# Two Helices on a Helical Target: Reading a Binder Design Step by Step

Target, a pectinesterase inhibitor domain-containing protein from Rhamnaceae: MDFPTQFFKFFTISLLIFLSSPSPPNVAASKLIDSVCKRTLEYSTKCQQLIGSDPKTKTLEDPKKLAEIVLQMSIANAQSSYDFINQMIKSNPAEPIKKCLFWYEAVVDSFKSSQGELKQDPQTANYDAKTAGDNADTCDKELAVGPPIPEISDRNDQVRLHSRISDAATNMVQLSSSNGD

Starting binder, a minibinder of 66 residues: MEEFLRMQARDQDRQLKRVFKYIADEADSSDSSDSSEEEALKTLEHFMGILAELFKMRFERELAEQ

Structure prediction before any mutation:
Amino acid sequence: MDFPTQFFKFFTISLLIFLSSPSPPNVAASKLIDSVCKRTLEYSTKCQQLIGSDPKTKTLEDPKKLAEIVLQMSIANAQSSYDFINQMIKSNPAEPIKKCLFWYEAVVDSFKSSQGELKQDPQTANYDAKTAGDNADTCDKELAVGPPIPEISDRNDQVRLHSRISDAATNMVQLSSSNGD
Amino acid sequence: MEEFLRMQARDQDRQLKRVFKYIADEADSSDSSDSSEEEALKTLEHFMGILAELFKMRFERELAEQ
């Protein structure tokens, strides 16, 4: 009967990962990251943590490169949440959850459209980044008719966080482009 | 101001296409005759309402541009 021993090994591995993770980040953040994250207001600390999680951002001075990294993170997060909701429907095919899957298709598409427009039309890229958050808000409205689903509500909060950061980052691209012309 | 209205119109048109595609795909996949059909019809009716509202907004926008 090795099941209890195997369960204990998973427990100790998880604890070791938790204890070995928390070196304080060296947040010698660039002036660009500081400017982007200040624009996110109440999200400023989470913005610094999210952008700082990619060490390539520490020396970035180019708003287009920063916005590209942020949008890649946003797409990955949104796709993961779409996949999660899609799996949840298989065991719980409630109609509010199915409606949220539709709105998450729109969330993913909004971030991807923002990425695709970034170089040639930063103003539209900025609009599409904001639209992603609006689609998560609509998912919340669909869910309001039934019992709370924290797993989806938490993912909507993440989309709003990513939307605010992407908005700020694409805004900086927009501002630098108008300066050049 | 005109650029914002253009982006808003573009976004509404993209959403219209998403809703229309969803409705069309549900119409093609009407194989199931389970007790969940009433719930599926309610969801379809919900998105048809959204589609109608998007068409109304597009029509009003086009009238305002004249």

All the structures and outcomes here came out of a computer model; nothing was tested at the bench, so each effect on binding is a prediction.

The target's site is almost entirely helical, with Asp121 in a loop. It offers three large aromatic residues (Phe102, Trp103 and Tyr127), many acids (among them Glu95, Asp109, Glu117, Asp128 and Asp134) and a few lysines (such as Lys99 and Lys130). The binder lays two helices against it. Each step below made one edit to the parent, meaning the best design so far.

## Step 1: Lysine in place of Arg10

Lysine in place of Arg10, on the binder's first helix, was expected to reduce affinity, so the parent stayed as it was. Arg10 had formed salt bridges with the target's Glu117 and Asp128; Lys10 kept only the one to Glu117. Nearby, the binder's Arg14 gained a salt bridge to Glu117 but lost its hydrogen bond to the target's Ser113. Both side chains are positive, so the likely difference is that arginine's larger charged group serves two acids better.

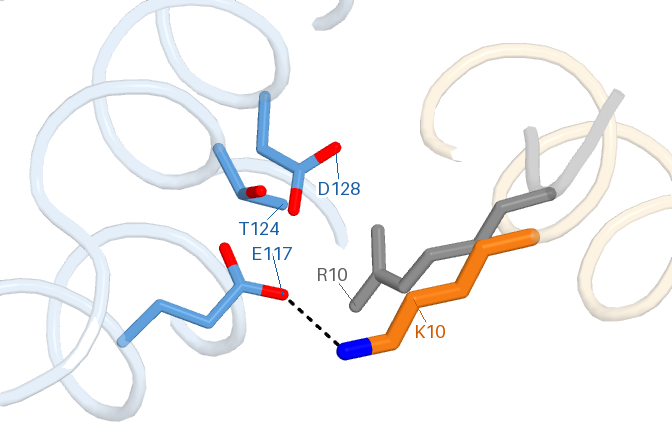
Lysine in place of Arg10, with the target's Glu117, Thr124 and Asp128; old side chain gray, new one orange, target residues blue. The close-ups each come from a single predicted structure, whose polar contacts are dashed; the text counts only contacts that most of the models share.

## Step 2: Asparagine in place of Gln8

This edit, also on the first helix, put asparagine in place of Gln8. A large reduction in affinity was expected, and the parent was kept. Gln8 had made only slight contact with the target's Tyr127. With Asn8, the model could not settle on a reliable placement of the binder. Asparagine is shorter but equally polar, and so light a contact does not explain so large a loss.

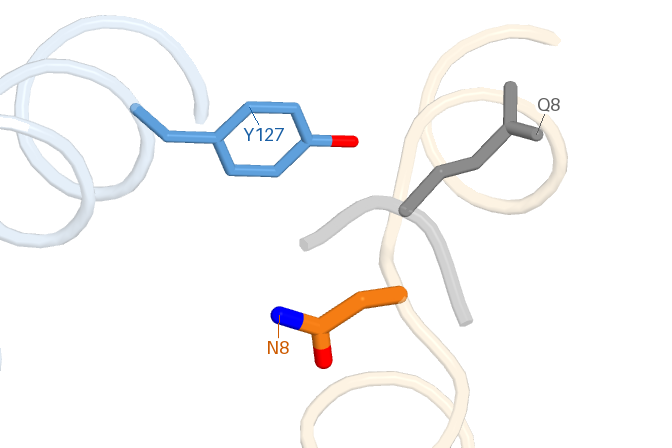
Asparagine in place of Gln8, laid onto the earlier design's pose, with the target's Tyr127.

## Step 3: Asparagine in place of Arg18

With asparagine in place of Arg18, further along the first helix, affinity was expected to fall sharply. The edit was dropped. Arg18 had lain against the target's Phe102, Ala106 and Asp109, with a salt bridge to Asp109. Again the model gave no trustworthy placement for the variant. One plausible reason is that asparagine is too short and too polar to replace arginine's long hydrocarbon chain beside Phe102 and Ala106.

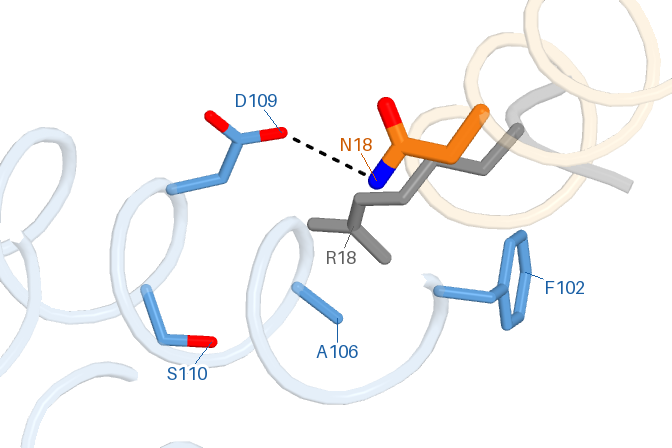
Asparagine in place of Arg18, with the target's Phe102, Ala106, Asp109 and Ser110.

## Step 4: Serine in place of Glu39

Serine in place of Glu39, near the start of the second helix, was expected to reduce affinity, and the parent went forward unchanged. Glu39 had rested against the target's Glu95. Ser39 made only faint contact with Glu95 and the target's Pro93, while the binder's Arg18 lost its packing against Asp109. The smaller side chain probably gave up useful contact.

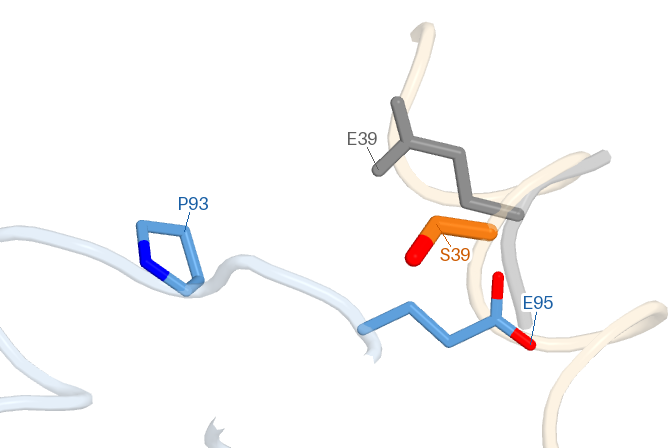
Serine in place of Glu39, with the target's Pro93 and Glu95.

## Step 5: Lysine in place of Glu3

Lysine in place of Glu3, near the start of the first helix, was expected to enhance affinity, and the edited design became the new parent. Glu3 had only brushed the target's Gln123. Lys3 packed against Gln123 and formed a salt bridge with the target's Asp121. The binder's Arg10 also gained a hydrogen bond to Ser113, though Arg18 lost its packing against Asp109. Exchanging a negative charge for a positive one beside an acid is the likely source of the gain.

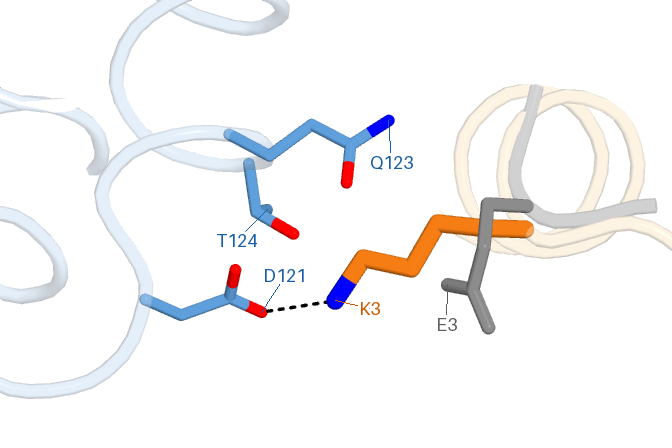
Lysine in place of Glu3, with the target's Asp121, Gln123 and Thr124.

## Step 6: Lysine in place of Glu39

Here lysine took the place of Glu39, the position where serine had been tried. The edit was expected to enhance affinity greatly, and it was carried forward with Lys3 already in place. Glu39 had sat close to the target's Glu95, negative against negative; Lys39 made a salt bridge to it instead. Turning repulsion into attraction probably helped.

Other contacts moved too. The binder's Asp11 gained a hydrogen bond to Tyr127 and Leu51 packed on Trp103, but Glu26 came near Glu95 with like charge. Lost were Arg10's hydrogen bond to Ser113, Gln15's packing on Trp103 and Thr43's hydrogen bond to Glu95.

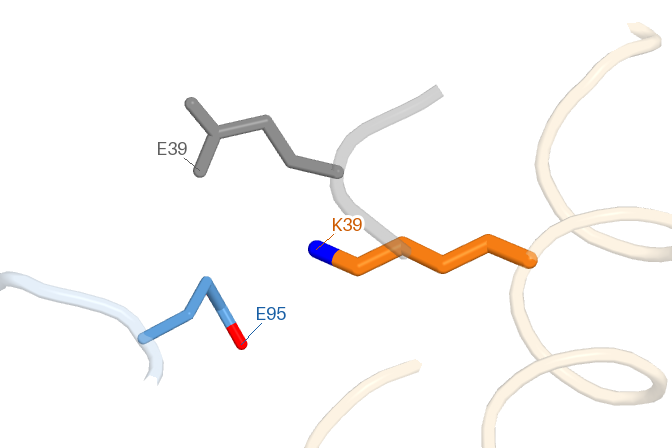
Lysine in place of Glu39, with the old binder laid onto the new pose and the target's Glu95.

## Step 7: Leucine in place of Arg18

Leucine in place of Arg18 was expected to leave affinity about the same, so the parent stayed. Leu18 lost the salt bridge to the target's Asp109 yet still packed on Phe102, Glu105, Ala106 and Asp109. Two binder neighbors formed new salt bridges, Arg14 to Asp109 and Lys21 to Glu105, though Arg14 lost its hydrogen bond to Ser113. Unlike asparagine, leucine is greasy enough to cover Phe102 and Ala106, which may be what this position needs most.

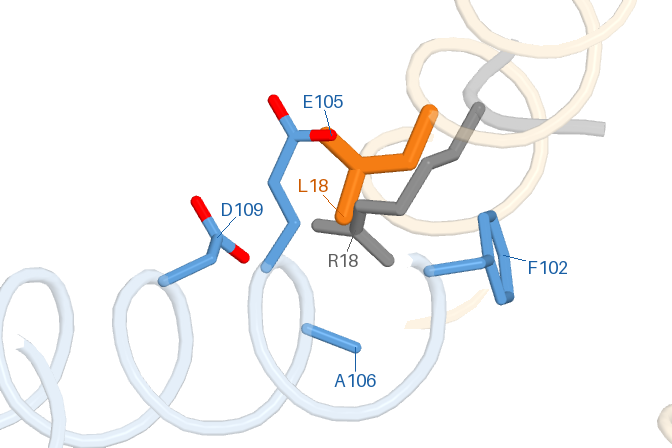
Leucine in place of Arg18, with the target's Phe102, Glu105, Ala106 and Asp109.

## Step 8: Asparagine in place of Gln15

No real change in affinity was expected from asparagine in place of Gln15, in the middle of the first helix, and the parent was retained. Both side chains touched the target's Phe102, Trp103 and Ala106 only lightly. Elsewhere, the binder's Gln8 packed on Tyr127 and Tyr22 on Lys98 and Lys99, while Asp11 lost its contacts with Tyr127 and Leu51 its packing on Trp103. A polar residue at the margin probably had little to lose.

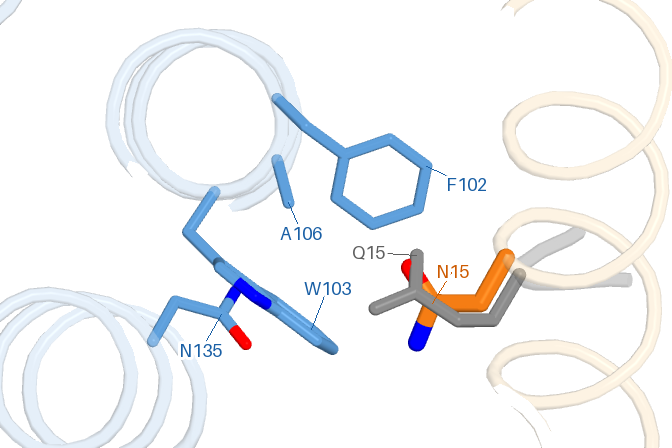
Asparagine in place of Gln15, with the target's Phe102, Trp103, Ala106 and Asn135.

## Step 9: Leucine in place of Arg58

Leucine in place of Arg58, towards the end of the second helix, was expected to reduce affinity severely, and the parent was kept. Arg58 had packed on the target's Thr131 and Asp134, with a salt bridge to Asp134 and a hydrogen bond to Asn135. Leu58 merely grazed Tyr127. The whole binder shifted, losing Lys39's salt bridge to Glu95 among other contacts. Leucine can supply neither the charge nor the hydrogen bond, which probably accounts for much of the loss.

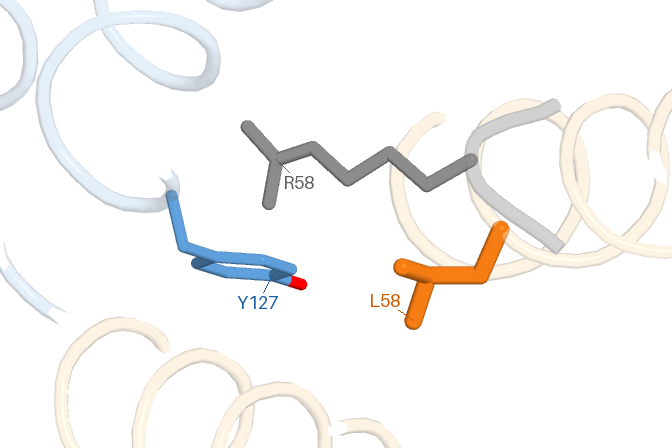
Leucine in place of Arg58, with the old binder laid onto the new pose and the target's Tyr127.

## Step 10: Isoleucine in place of Val19

Isoleucine in place of Val19, on the first helix, was expected to make little difference to affinity. The parent remained. Either side chain packed on the target's Phe102, and the two are alike in greasiness and close in size. The model also lost the salt bridge from Lys39 to Glu95 here, with no expected penalty, a reminder that one contact does not decide an outcome.

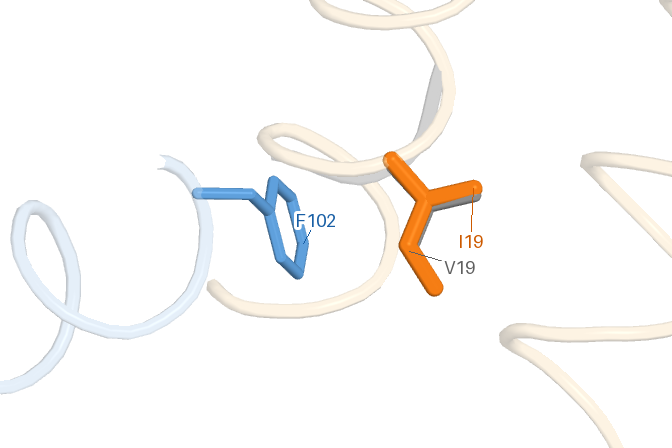
Isoleucine in place of Val19, with the target's Phe102.

## Step 11: Glutamine in place of Glu37

At the start of the second helix, glutamine in place of Glu37 was expected to leave affinity essentially unaltered, and the parent stood. Neither side chain had a steady contact with the target, so removing this negative charge probably mattered little.

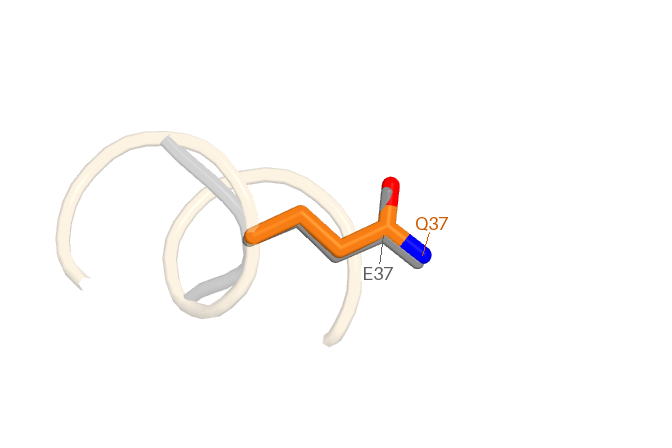
Glutamine in place of Glu37, with no target residue close enough to be drawn.

## Step 12: Valine in place of Ile50

Valine in place of Ile50, midway along the second helix, was expected to hold affinity about level. It was not adopted. Both residues packed on the target's Trp103; the slightly smaller greasy side chain apparently sufficed.

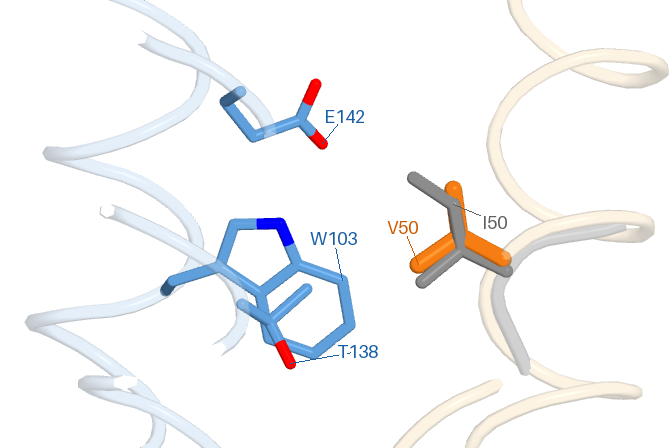
Valine in place of Ile50, with the target's Trp103, Thr138 and Glu142.

## Step 13: Leucine in place of Gln8

Leucine in place of Gln8 was expected neither to enhance nor to reduce affinity noticeably, and the parent was unchanged. Leu8 packed more fully on the target's Tyr127, and the binder's Glu62 gained a salt bridge to Lys130. Against that, Phe4 lost its packing on Tyr127 and Phe47 its packing on Lys99. Gains and losses may have cancelled.

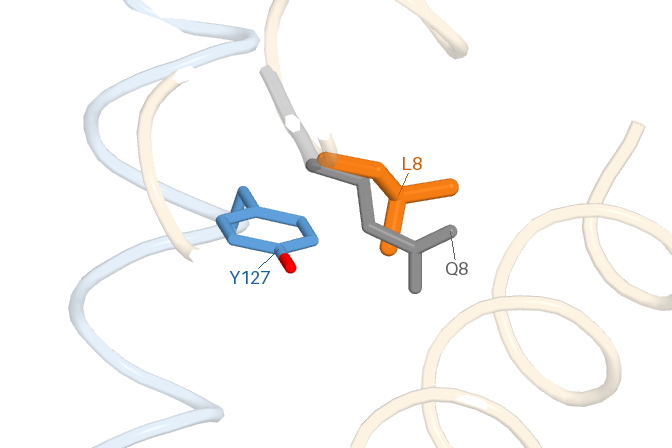
Leucine in place of Gln8, with the target's Tyr127.

## Step 14: Methionine in place of Phe55

Methionine in place of Phe55, on the second helix, was expected to have almost no effect on affinity, so the parent continued. Phe55 had touched the target's Tyr127 only lightly, and Met55 had no steady contact. Little was there to lose.

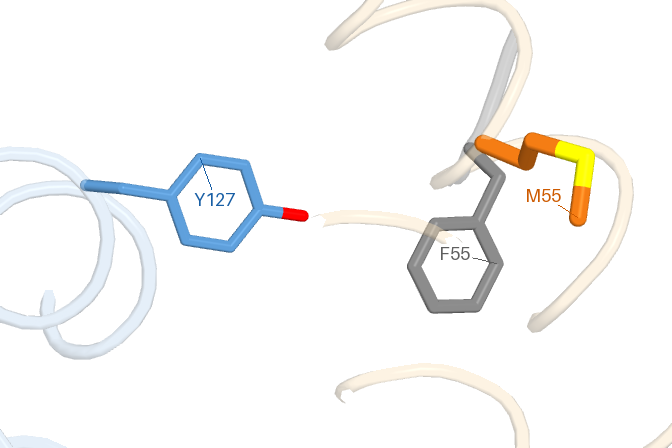
Methionine in place of Phe55, with the target's Tyr127.

## Step 15: Tyrosine in place of His46

Affinity was expected to stay much the same with tyrosine in place of His46, on the second helix, and the parent was kept. Both side chains packed on the target's Lys99 and Glu142 and hydrogen-bonded to Glu142. Both are aromatic and polar, which fits the even result.

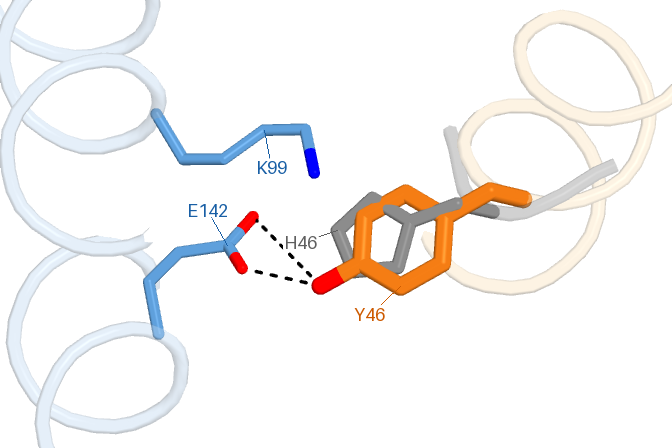
Tyrosine in place of His46, with the target's Lys99 and Glu142.

## Step 16: Arginine in place of Phe47

Arginine in place of Phe47, next along the second helix, was expected to reduce affinity, and it was set aside. Phe47 had packed on the target's Lys99, Phe102 and Trp103; Arg47 kept only Phe102. The binder's Arg18 also exchanged its salt bridge to Asp109 for one to Glu105. A positive charge probably suits a place beside Lys99 and two aromatics less well than a greasy ring.

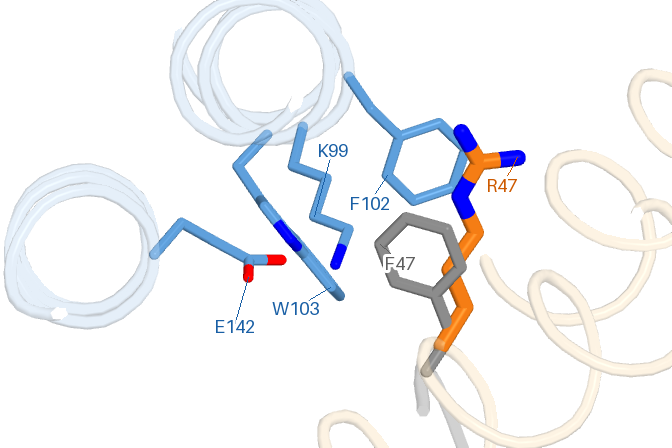
Arginine in place of Phe47, with the target's Lys99, Phe102, Trp103 and Glu142.

## Step 17: Histidine in place of Arg14

Histidine in place of Arg14, on the first helix, was expected to keep affinity about where it was, and the parent stayed. Arg14's hydrogen bond to the target's Ser113 was lost, and His14 only skimmed Asp109. Meanwhile, the binder's Gln8 packed on Tyr127, and Arg18 moved its salt bridge from Asp109 to Glu105. That hydrogen bond was apparently not essential.

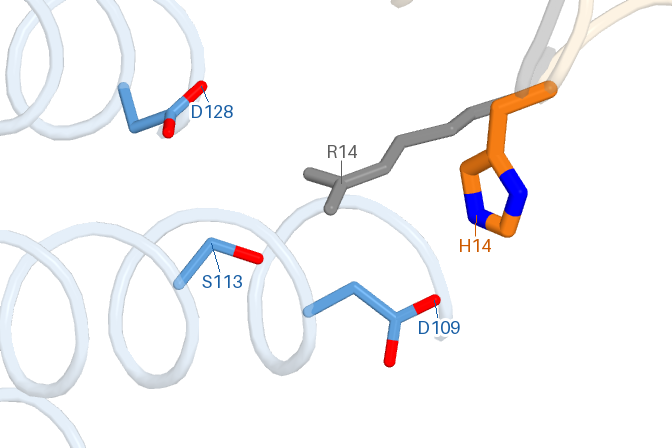
Histidine in place of Arg14, with the target's Asp109, Ser113 and Asp128.

## The best design and its lessons

The best design carried two edits, lysine in place of Glu3 and lysine in place of Glu39, and was expected to enhance affinity greatly over the start.

Final binder: MEKFLRMQARDQDRQLKRVFKYIADEADSSDSSDSSEEKALKTLEHFMGILAELFKMRFERELAEQ

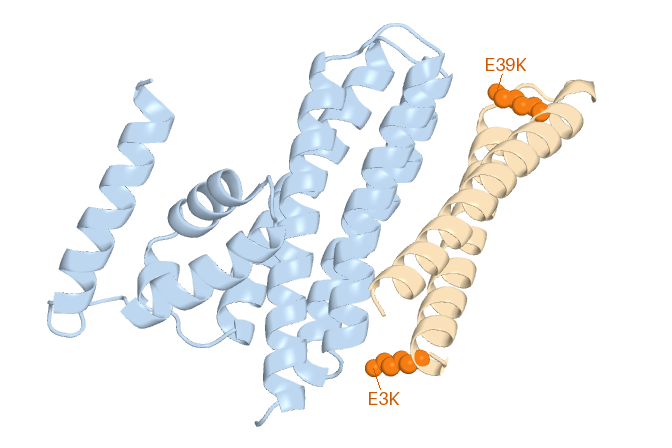
The whole final complex, target pale blue and binder pale orange, with the side chains that differ from the start as orange spheres.

The predictions favor positive side chains facing the target's acids: lysine at 3 near Asp121, lysine at 39 near Glu95, and arginine at 10 and 58 near Glu117, Asp128 and Asp134. At 10, lysine was a poorer substitute for arginine; at 58, leucine was a far poorer one.

They also favor a greasy strip over Phe102 and Trp103. Phenylalanine suits position 47 better than arginine does, while 19 and 50 accept similar greasy residues. Position 18 seems to need length and hydrocarbon more than charge, since leucine held level where asparagine failed. Position 46 takes either histidine or tyrosine.

Positions 14, 15, 37 and 55 tolerated the single edit tried at each. Position 8 took leucine but not asparagine, for reasons the contacts leave unclear.

What to avoid, on these predictions, is a negative charge facing Glu95 or Asp121, a short polar residue at 18, and the loss of arginine at 58.